Biochemist: The target is a WYL domain-containing protein, possibly just one domain of it: MDNKEIKILYTNWKGETTIRRIIPKKIVFESNEWHKEEQWCLRAHDCDKDTERTFACKDIKQWTID

The starting binder is an antibody Fv: VH: EVQLVQSGGGLVQPGRSLRLSCTASGFTFSIFFMSWVRQAPGKGLEWVGFILIKAQGGTTEYAASVKGRFTISRDDSKSIAYLQMNSLKTEDTAVYYCTRGVLILDYWGQGTLVTVSS VL: DVVMTQSPLSLPVTPGEPASISCRSSQSYRLNENLDLFDWYLQKPGQSPQLLIYLGSNRASGVPDRFSGSGSGTDFTLKISRVEAEDVGVYYCMQATHNYMATFGPGTKVDIK

Folding the sequences together gives this model.
Amino acid sequence: MDNKEIKILYTNWKGETTIRRIIPKKIVFESNEWHKEEQWCLRAHDCDKDTERTFACKDIKQWTID
Amino acid sequence: EVQLVQSGGGLVQPGRSLRLSCTASGFTFSIFFMSWVRQAPGKGLEWVGFILIKAQGGTTEYAASVKGRFTISRDDSKSIAYLQMNSLKTEDTAVYYCTRGVLILDYWGQGTLVTVSS
Amino acid sequence: DVVMTQSPLSLPVTPGEPASISCRSSQSYRLNENLDLFDWYLQKPGQSPQLLIYLGSNRASGVPDRFSGSGSGTDFTLKISRVEAEDVGVYYCMQATHNYMATFGPGTKVDIK
Repeated sequence: MDNKEIKILYTNWKGETTIRRIIPKKIVFESNEWHKEEQWCLRAHDCDKDTERTFACKDIKQWTID
Repeated sequence: EVQLVQSGGGLVQPGRSLRLSCTASGFTFSIFFMSWVRQAPGKGLEWVGFILIKAQGGTTEYAASVKGRFTISRDDSKSIAYLQMNSLKTEDTAVYYCTRGVLILDYWGQGTLVTVSS
Repeated sequence: DVVMTQSPLSLPVTPGEPASISCRSSQSYRLNENLDLFDWYLQKPGQSPQLLIYLGSNRASGVPDRFSGSGSGTDFTLKISRVEAEDVGVYYCMQATHNYMATFGPGTKVDIK
């Protein structure tokens, strides 16, 4: 990834869709405690929370740079 | 700087095929959706279709007017989106734009003219 | 099927004056109670379209603050507070469905009087 901040349009587990400011790090195919089947995930820095997060790629509705 | 550079247009006869290319630079192509939009001479914009990212299955969809004749694909290693146009009709004559996104079309290529005429 | 209308279809303007363009869709599409799947694009003469406003009211990067988008549901408005000569061109609204199917409005041609 190019370490540039982007915005994504992301739907959380409650079905709420918001614009998130992130720095994308890595796309990985993995399972975890919240989804037992392997799926594509985006590991990124969440710029609004200043923390590392994992986003389910299927829940990213749009990728946008702003 | 984000760029979408298009190639592959031209004059073709009805029933023939043509492939358009859209070469991306300045962003990580593999994590962005891509769309195609066309504009007939003197007319408005018409959505053609899209392709999602490989991590989401590379899903495509098309406008009813082109479904079954046009195919959108992508080569993430080369950062190229393609529009394969088969069984071309005179009503497909237009400038074709590749654009980044599906809900929000934030960057557009320069456009490629396709003329379908006898 | 989504039907989009724009009013007016032709808008002669005098530089320095405000301008307003309306767009109406036959259906409402929202991702959330606060986000409409509705954008505005400008195509200047001889150029590719460019994004102006996304998701109802969000101004795209590099777009001057004299441009603003408002509305919700099925009725949306683009306003230019003070028109400049560089603002001439055709303005298109666009609505997307939840499955990413998109429909453009017919366009509003903005010209200097």

Where do they meet?

Structural biologist: Mainly along the target strand from Lys61 to Thr64. The backbone of VH CDR3 hydrogen-bonds to Gln62, while hydrophobic VH residues gather around Trp63. VL reaches target Leu9, Thr17 and Lys61, and both chains approach the target's tail, Ile65 and Asp66. Numbering is sequential along each chain, and antibody positions carry VH or VL. All structures and binding changes here are computed predictions, not measurements.

Biochemist: What does VH glycine 26 to phenylalanine do?

Structural biologist: The glycine only grazes target Lys4. No real change is expected against the reference, meaning the best design so far. The ring also just grazes Lys4, apparently adding little, so glycine stays.

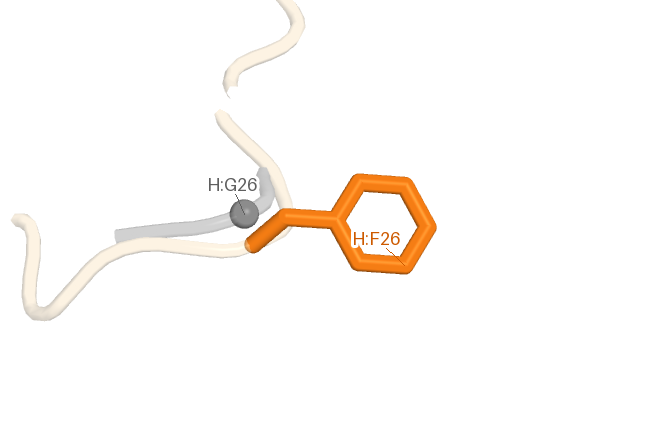
VH glycine 26 to phenylalanine, old side chain gray and new orange; target residues, blue in close-ups, are too distant to appear here. Here and below, any dashes link polar atoms that lie close in one sampled model; some don't hold up in repeat predictions, and the text doesn't count them.

Biochemist: And its neighbor, VH phenylalanine 27 to tyrosine?

Structural biologist: The phenylalanine brushes target Asp2 and Ile65. Predicted binding stays about level, and the reference stands. Tyrosine retains only a faint touch on Ile65, and its hydroxyl seems to find no target partner.

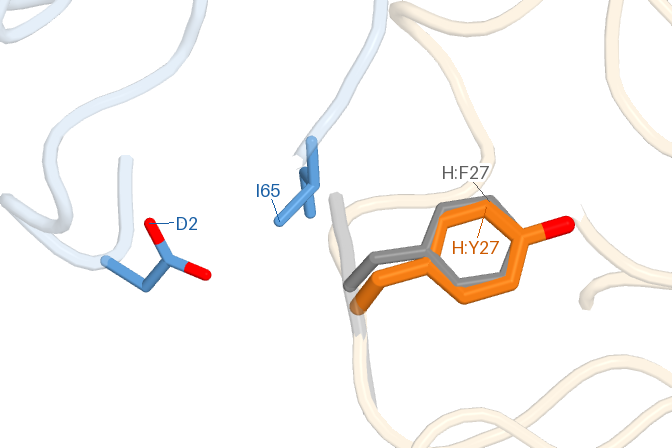
VH phenylalanine 27 to tyrosine, with target Asp2 and Ile65.

Biochemist: What about VL alanine 60 to phenylalanine?

Structural biologist: This CDR2 alanine scarcely reaches target Asp66. The substitution is expected to help, and the variant becomes the reference. Phenylalanine rests against Asp66, probably because the ring spans a gap that a methyl group cannot.

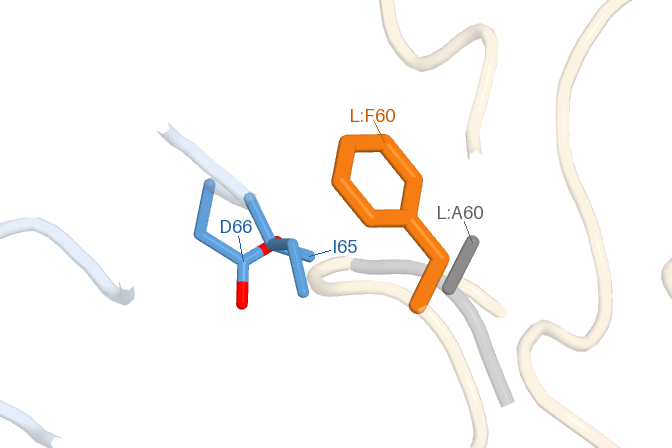
VL alanine 60 to phenylalanine, with target Ile65 and Asp66.

Biochemist: How does VH leucine 103 to isoleucine fare?

Structural biologist: This CDR3 leucine lies against target Lys61 and Gln62, with a backbone hydrogen bond to Gln62. Isoleucine is expected to hurt, so leucine stays. The Gln62 contacts survive, but the position loses Lys61, and other packing around target Trp63 and Ile65 rearranges. Branching next to the backbone may fit this loop poorly.

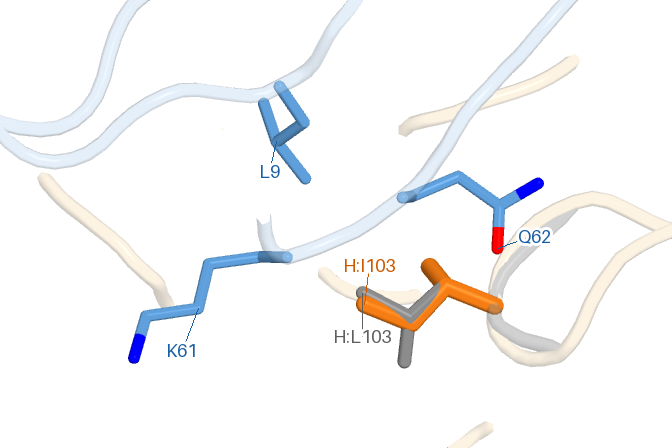
VH leucine 103 to isoleucine, with target Leu9, Lys61 and Gln62.

Biochemist: And VL histidine 98 to glutamine?

Structural biologist: The histidine, in CDR3, has no consistent contact with the target. The variant is predicted to be neutral and is not kept. Glutamine makes no lasting contact either, which probably explains the indifference.

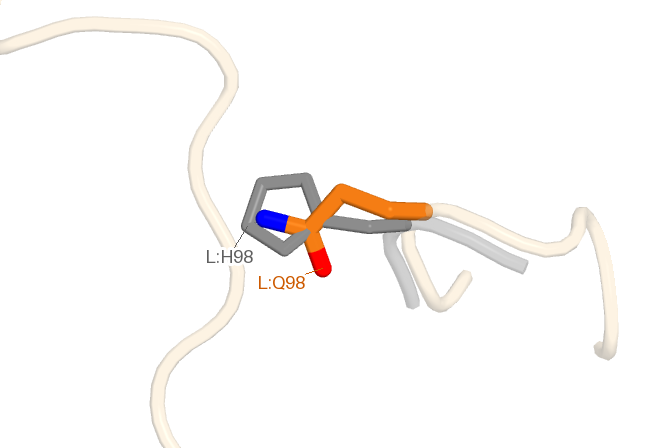
VL histidine 98 to glutamine, with no target residue near enough to draw.

Biochemist: What happens with VH aspartate 106 to glutamate?

Structural biologist: This CDR3 aspartate skims target Thr64, Ile65 and Asp66. Lengthening it is expected to hurt, and the reference is unchanged. Glutamate meets Thr64 and hydrogen-bonds to the Ile65 backbone, while VH Ile31 loses target Pro24. The local contacts look richer, so they don't explain the result.

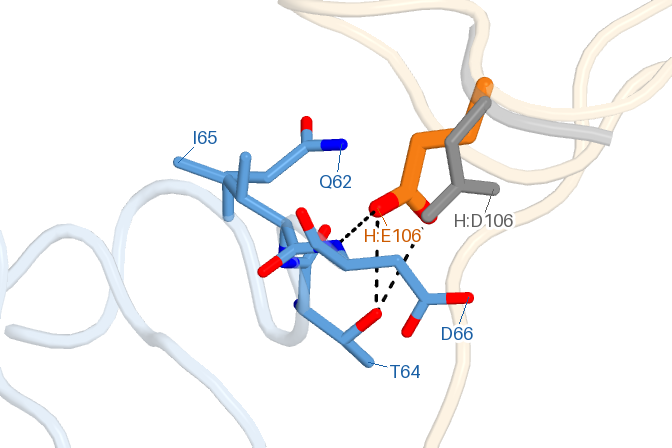
VH aspartate 106 to glutamate, with target Gln62, Thr64, Ile65 and Asp66.

Biochemist: What about VL tyrosine 100 to glutamine?

Structural biologist: From CDR3, the tyrosine hydrogen-bonds to the backbone of target Lys61. The prediction is that glutamine hurts, so it is dropped. It hardly contacts Lys61, and although polar, it is probably too short to make that bond.

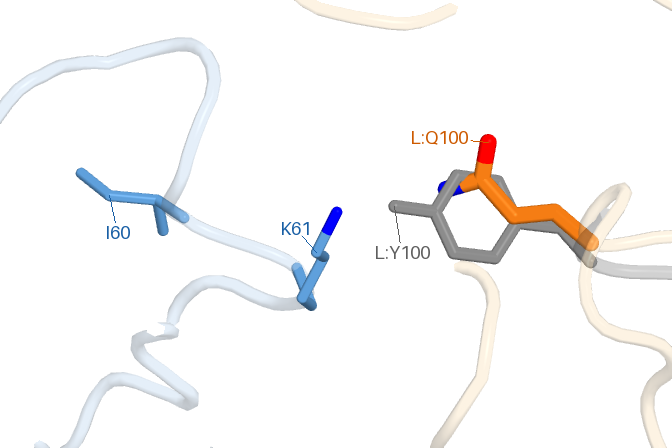
VL tyrosine 100 to glutamine, with target Ile60 and Lys61.

Biochemist: And VL leucine 55 to phenylalanine?

Structural biologist: This CDR2 leucine sits against target Leu9. Phenylalanine is expected to hurt badly and is not kept. It touches both Leu9 and Ile19, but VH Leu103 loses target Lys61 and VH Ile104 loses Ile65, among other shifts. The larger ring may push the target out of its fit with VH.

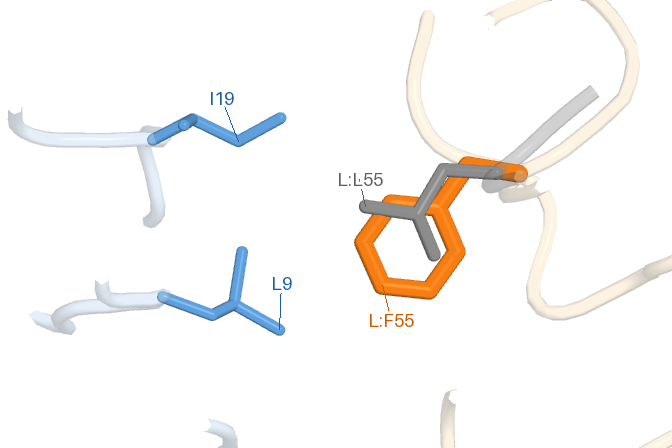
VL leucine 55 to phenylalanine, with target Leu9 and Ile19.

Biochemist: What does VL leucine 55 to alanine do?

Structural biologist: Again the starting contact is target Leu9. This too is expected to hurt a great deal, so leucine remains. Alanine has no stable target contact, VL Leu31 also loses Leu9, and packing on target Ile65 thins. Together, the two variants suggest a space suited to a medium-sized hydrophobic side chain.

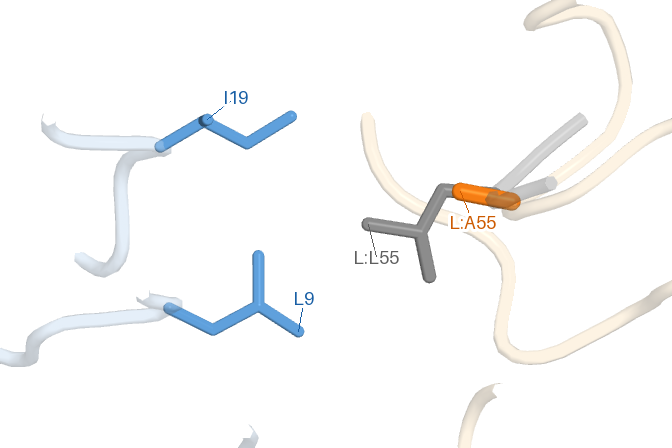
VL leucine 55 to alanine, with target Leu9 and Ile19.

Biochemist: How about VH arginine 100 to asparagine?

Structural biologist: In the current reference, this CDR3 arginine only brushes target Thr64 and Asp66. Asparagine is expected to help and joins VL Phe60 in the reference. It merely grazes target Ile65, but VH Val2 and Phe27 now pack there in place of VH Ile104 and VL Tyr54, and VH Phe32 gains target Ile6. Removing a long, charged side chain may let the tail settle against hydrophobic VH residues.

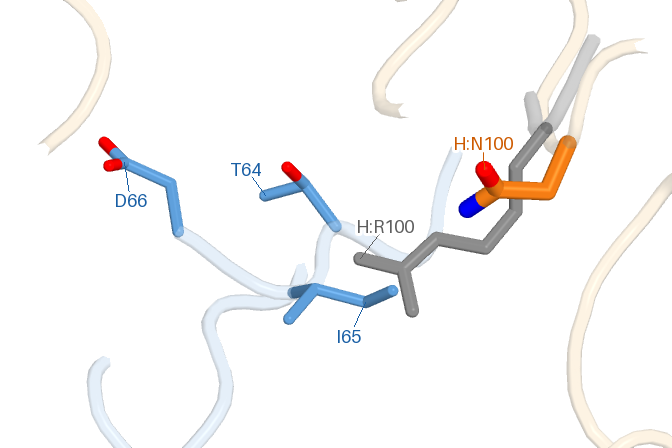
VH arginine 100 to asparagine, with target Thr64, Ile65 and Asp66.

Biochemist: And VH glutamine 56 to asparagine?

Structural biologist: This CDR2 glutamine leans on target Cys57 and hydrogen-bonds to the backbones of Cys57 and Ile60. Little difference is predicted, so glutamine stays. The shorter amide keeps only the Cys57 bond, suggesting that the Ile60 bond is dispensable.

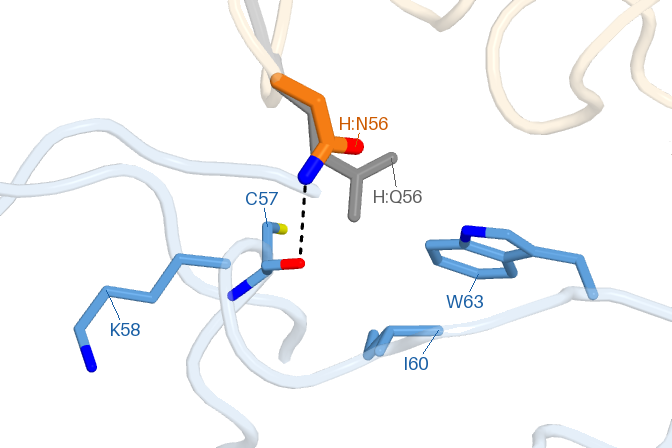
VH glutamine 56 to asparagine, with target Cys57, Lys58, Ile60 and Trp63.

Biochemist: What comes of VH isoleucine 31 to valine?

Structural biologist: The CDR1 isoleucine nestles among target Met1, Pro24, Ile27 and Trp63. Trimming it is expected to hurt, and the reference holds. Valine gains a backbone hydrogen bond to Trp63 but loses Pro24, while VH Phe32 loses target Ile6. With one carbon fewer, it likely fills this hydrophobic patch less well.

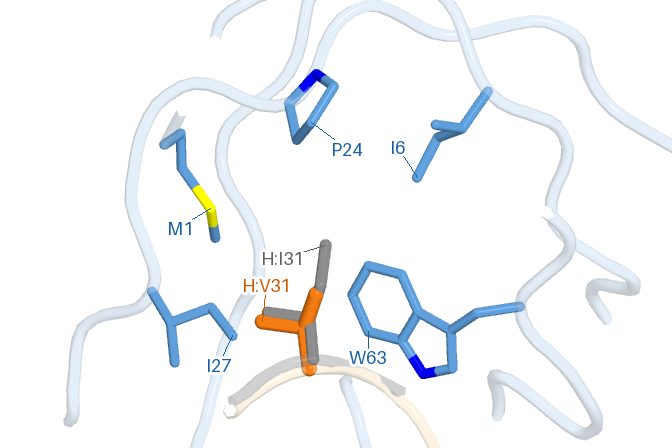
VH isoleucine 31 to valine, with target Met1, Ile6, Pro24, Ile27 and Trp63.

Biochemist: And next door, VH phenylalanine 32 to arginine?

Structural biologist: The ring contacts target Ile6, Trp63, Thr64 and Ile65. This substitution is expected to hurt and is set aside. Arginine keeps all but Ile6 and hydrogen-bonds to the Trp63 backbone, yet VH Ile53 loses Trp63 and VH CDR3 loses contacts with Thr64. A charge is probably costly in such nonpolar surroundings.

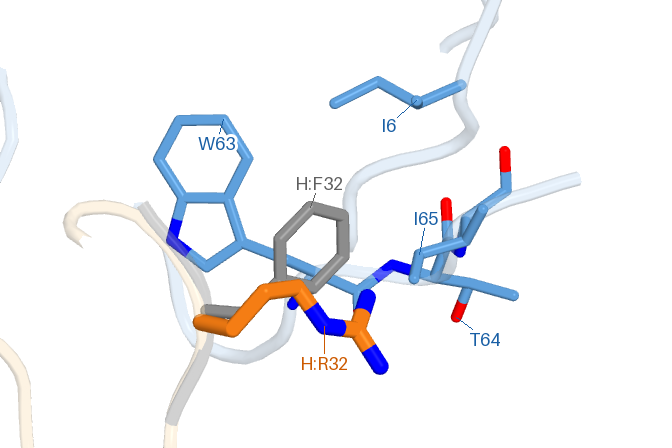
VH phenylalanine 32 to arginine, with target Ile6, Trp63, Thr64 and Ile65.

Biochemist: What about VH glutamine 56 to tyrosine?

Structural biologist: Glutamine still touches target Cys57 and bonds to the Cys57 and Ile60 backbones. Tyrosine is expected to hurt, so it is not adopted. It preserves those contacts, while others come and go elsewhere. Its bulk may shift the docking, but the contacts give no clear cause.

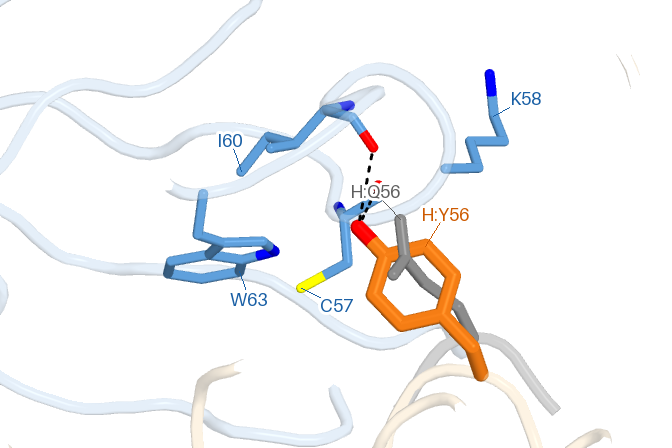
VH glutamine 56 to tyrosine, with target Cys57, Lys58, Ile60 and Trp63.

Biochemist: How does VL tyrosine 100 to tryptophan compare?

Structural biologist: Tyrosine supplies the hydrogen bond to the target's Lys61 backbone. The larger ring is expected to hurt, leaving tyrosine in place. Tryptophan lies against Lys61 without that bond. Since glutamine loses it too, a precisely placed hydroxyl seems to be what counts.

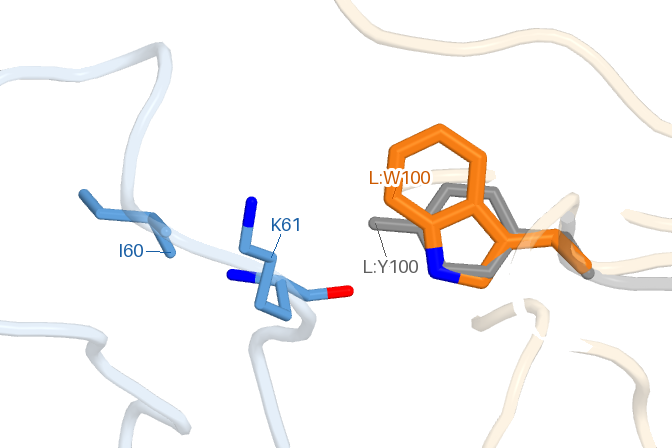
VL tyrosine 100 to tryptophan, with target Ile60 and Lys61.

Biochemist: And VL phenylalanine 60 to tryptophan?

Structural biologist: Phenylalanine rests on target Asp66. Enlarging it is expected to hurt, so it stays. Tryptophan reaches Ile65 as well, but VL Tyr54 loses target Lys7 and Asp66, and VH Ile104 loses Thr64. The double ring may crowd its neighbors where a single ring fits.

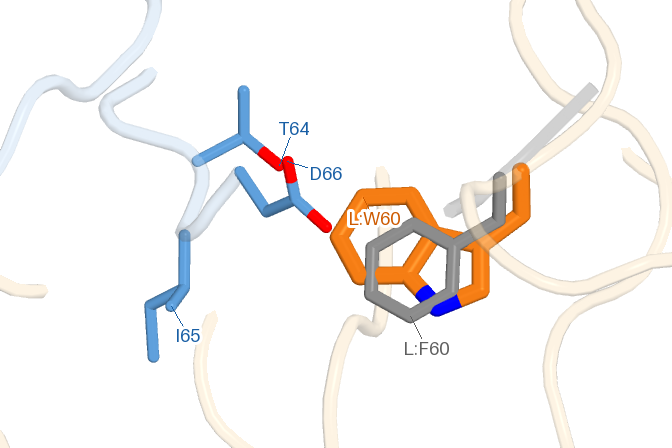
VL phenylalanine 60 to tryptophan, with target Thr64, Ile65 and Asp66.

Biochemist: What does VH aspartate 106 to glutamate do in the current reference?

Structural biologist: Here aspartate touches target Thr64 and hydrogen-bonds to it and to the Ile65 backbone. This time glutamate is expected to help, and it enters the reference. It packs against Thr64 and Ile65 and bonds to the Ile65 and Asp66 backbones, despite lying near Asp66's negative charge. VH Tyr107 gains a hydrogen bond to Asp66 and VH Gln56 one to Trp63, though some other contacts lapse. Only VH Asn100 separates this variant from the earlier glutamate one, so the repacked tail probably suits the longer reach.

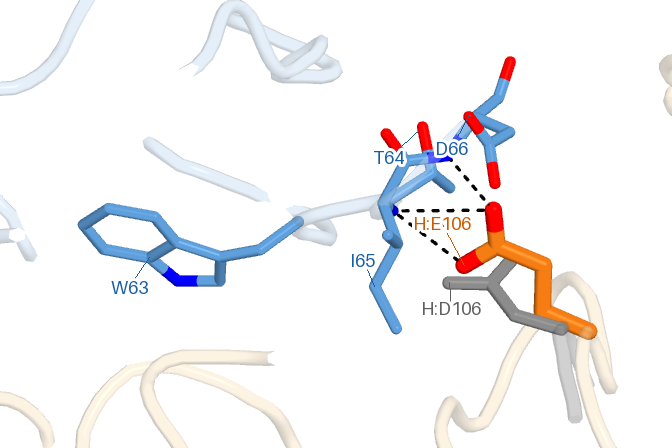
VH aspartate 106 to glutamate, with target Trp63, Thr64, Ile65 and Asp66.

Biochemist: And VH leucine 103 to tyrosine?

Structural biologist: Leucine now makes just its backbone hydrogen bond to target Gln62. Predicted binding is essentially unchanged, so leucine stays. Tyrosine keeps the bond and adds packing against target Leu9 and Gln62 without evident benefit. Like leucine, it lacks isoleucine's branch beside the backbone, which may be why it is tolerated.

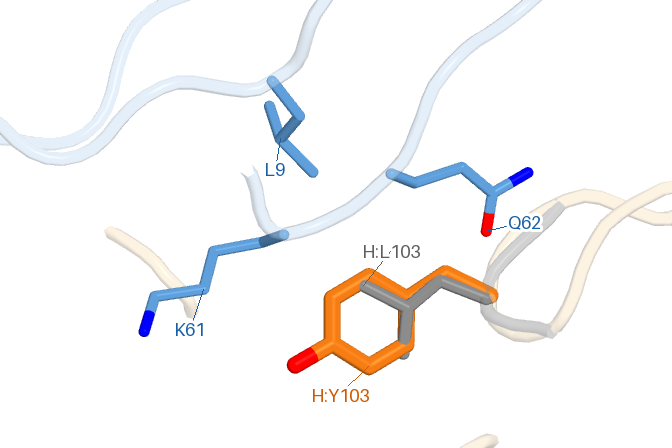
VH leucine 103 to tyrosine, with target Leu9, Lys61 and Gln62.

Biochemist: Which design comes out best overall?

Structural biologist: The one combining VL alanine 60 to phenylalanine, VH arginine 100 to asparagine and VH aspartate 106 to glutamate. It is predicted to bind far better than the start, with a confidently modelled interface.

Its sequence is: VH: EVQLVQSGGGLVQPGRSLRLSCTASGFTFSIFFMSWVRQAPGKGLEWVGFILIKAQGGTTEYAASVKGRFTISRDDSKSIAYLQMNSLKTEDTAVYYCTNGVLILEYWGQGTLVTVSS VL: DVVMTQSPLSLPVTPGEPASISCRSSQSYRLNENLDLFDWYLQKPGQSPQLLIYLGSNRFSGVPDRFSGSGSGTDFTLKISRVEAEDVGVYYCMQATHNYMATFGPGTKVDIK

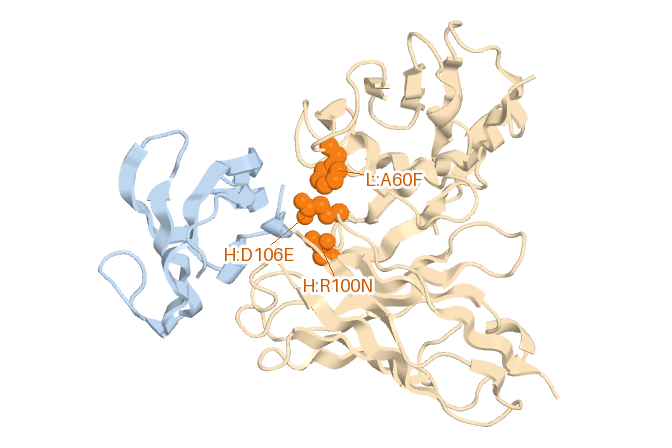
The final complex, target pale blue and binder pale orange, with side chains that differ from the start as orange spheres.

Biochemist: So what does this target want from a binder?

Structural biologist: The predictions favor backbone hydrogen bonds from VH residues 102 to 104 onto target Gln62, beside a hydrophobic cluster of VH Ile31, Phe32, Phe33 and Ile53 around target Trp63. They favor leucine at VL 55 against target Leu9, and polar groups that reach exposed target backbone: tyrosine at VL 100 for Lys61, and an amide at VH 56 for Cys57.

At the target's tail, where the predicted gains arise, they prefer phenylalanine at VL 60, asparagine over arginine at VH 100, and glutamate at VH 106 only alongside that asparagine.

They disfavor shrinking VH 31, putting arginine at VH 32 or isoleucine at VH 103, making VL 55 much larger or smaller, and losing the hydroxyl at VL 100. Extra bulk also calls for caution: tyrosine at VH 56 and tryptophan at VL 60 keep or extend their own contacts, yet both are expected to hurt.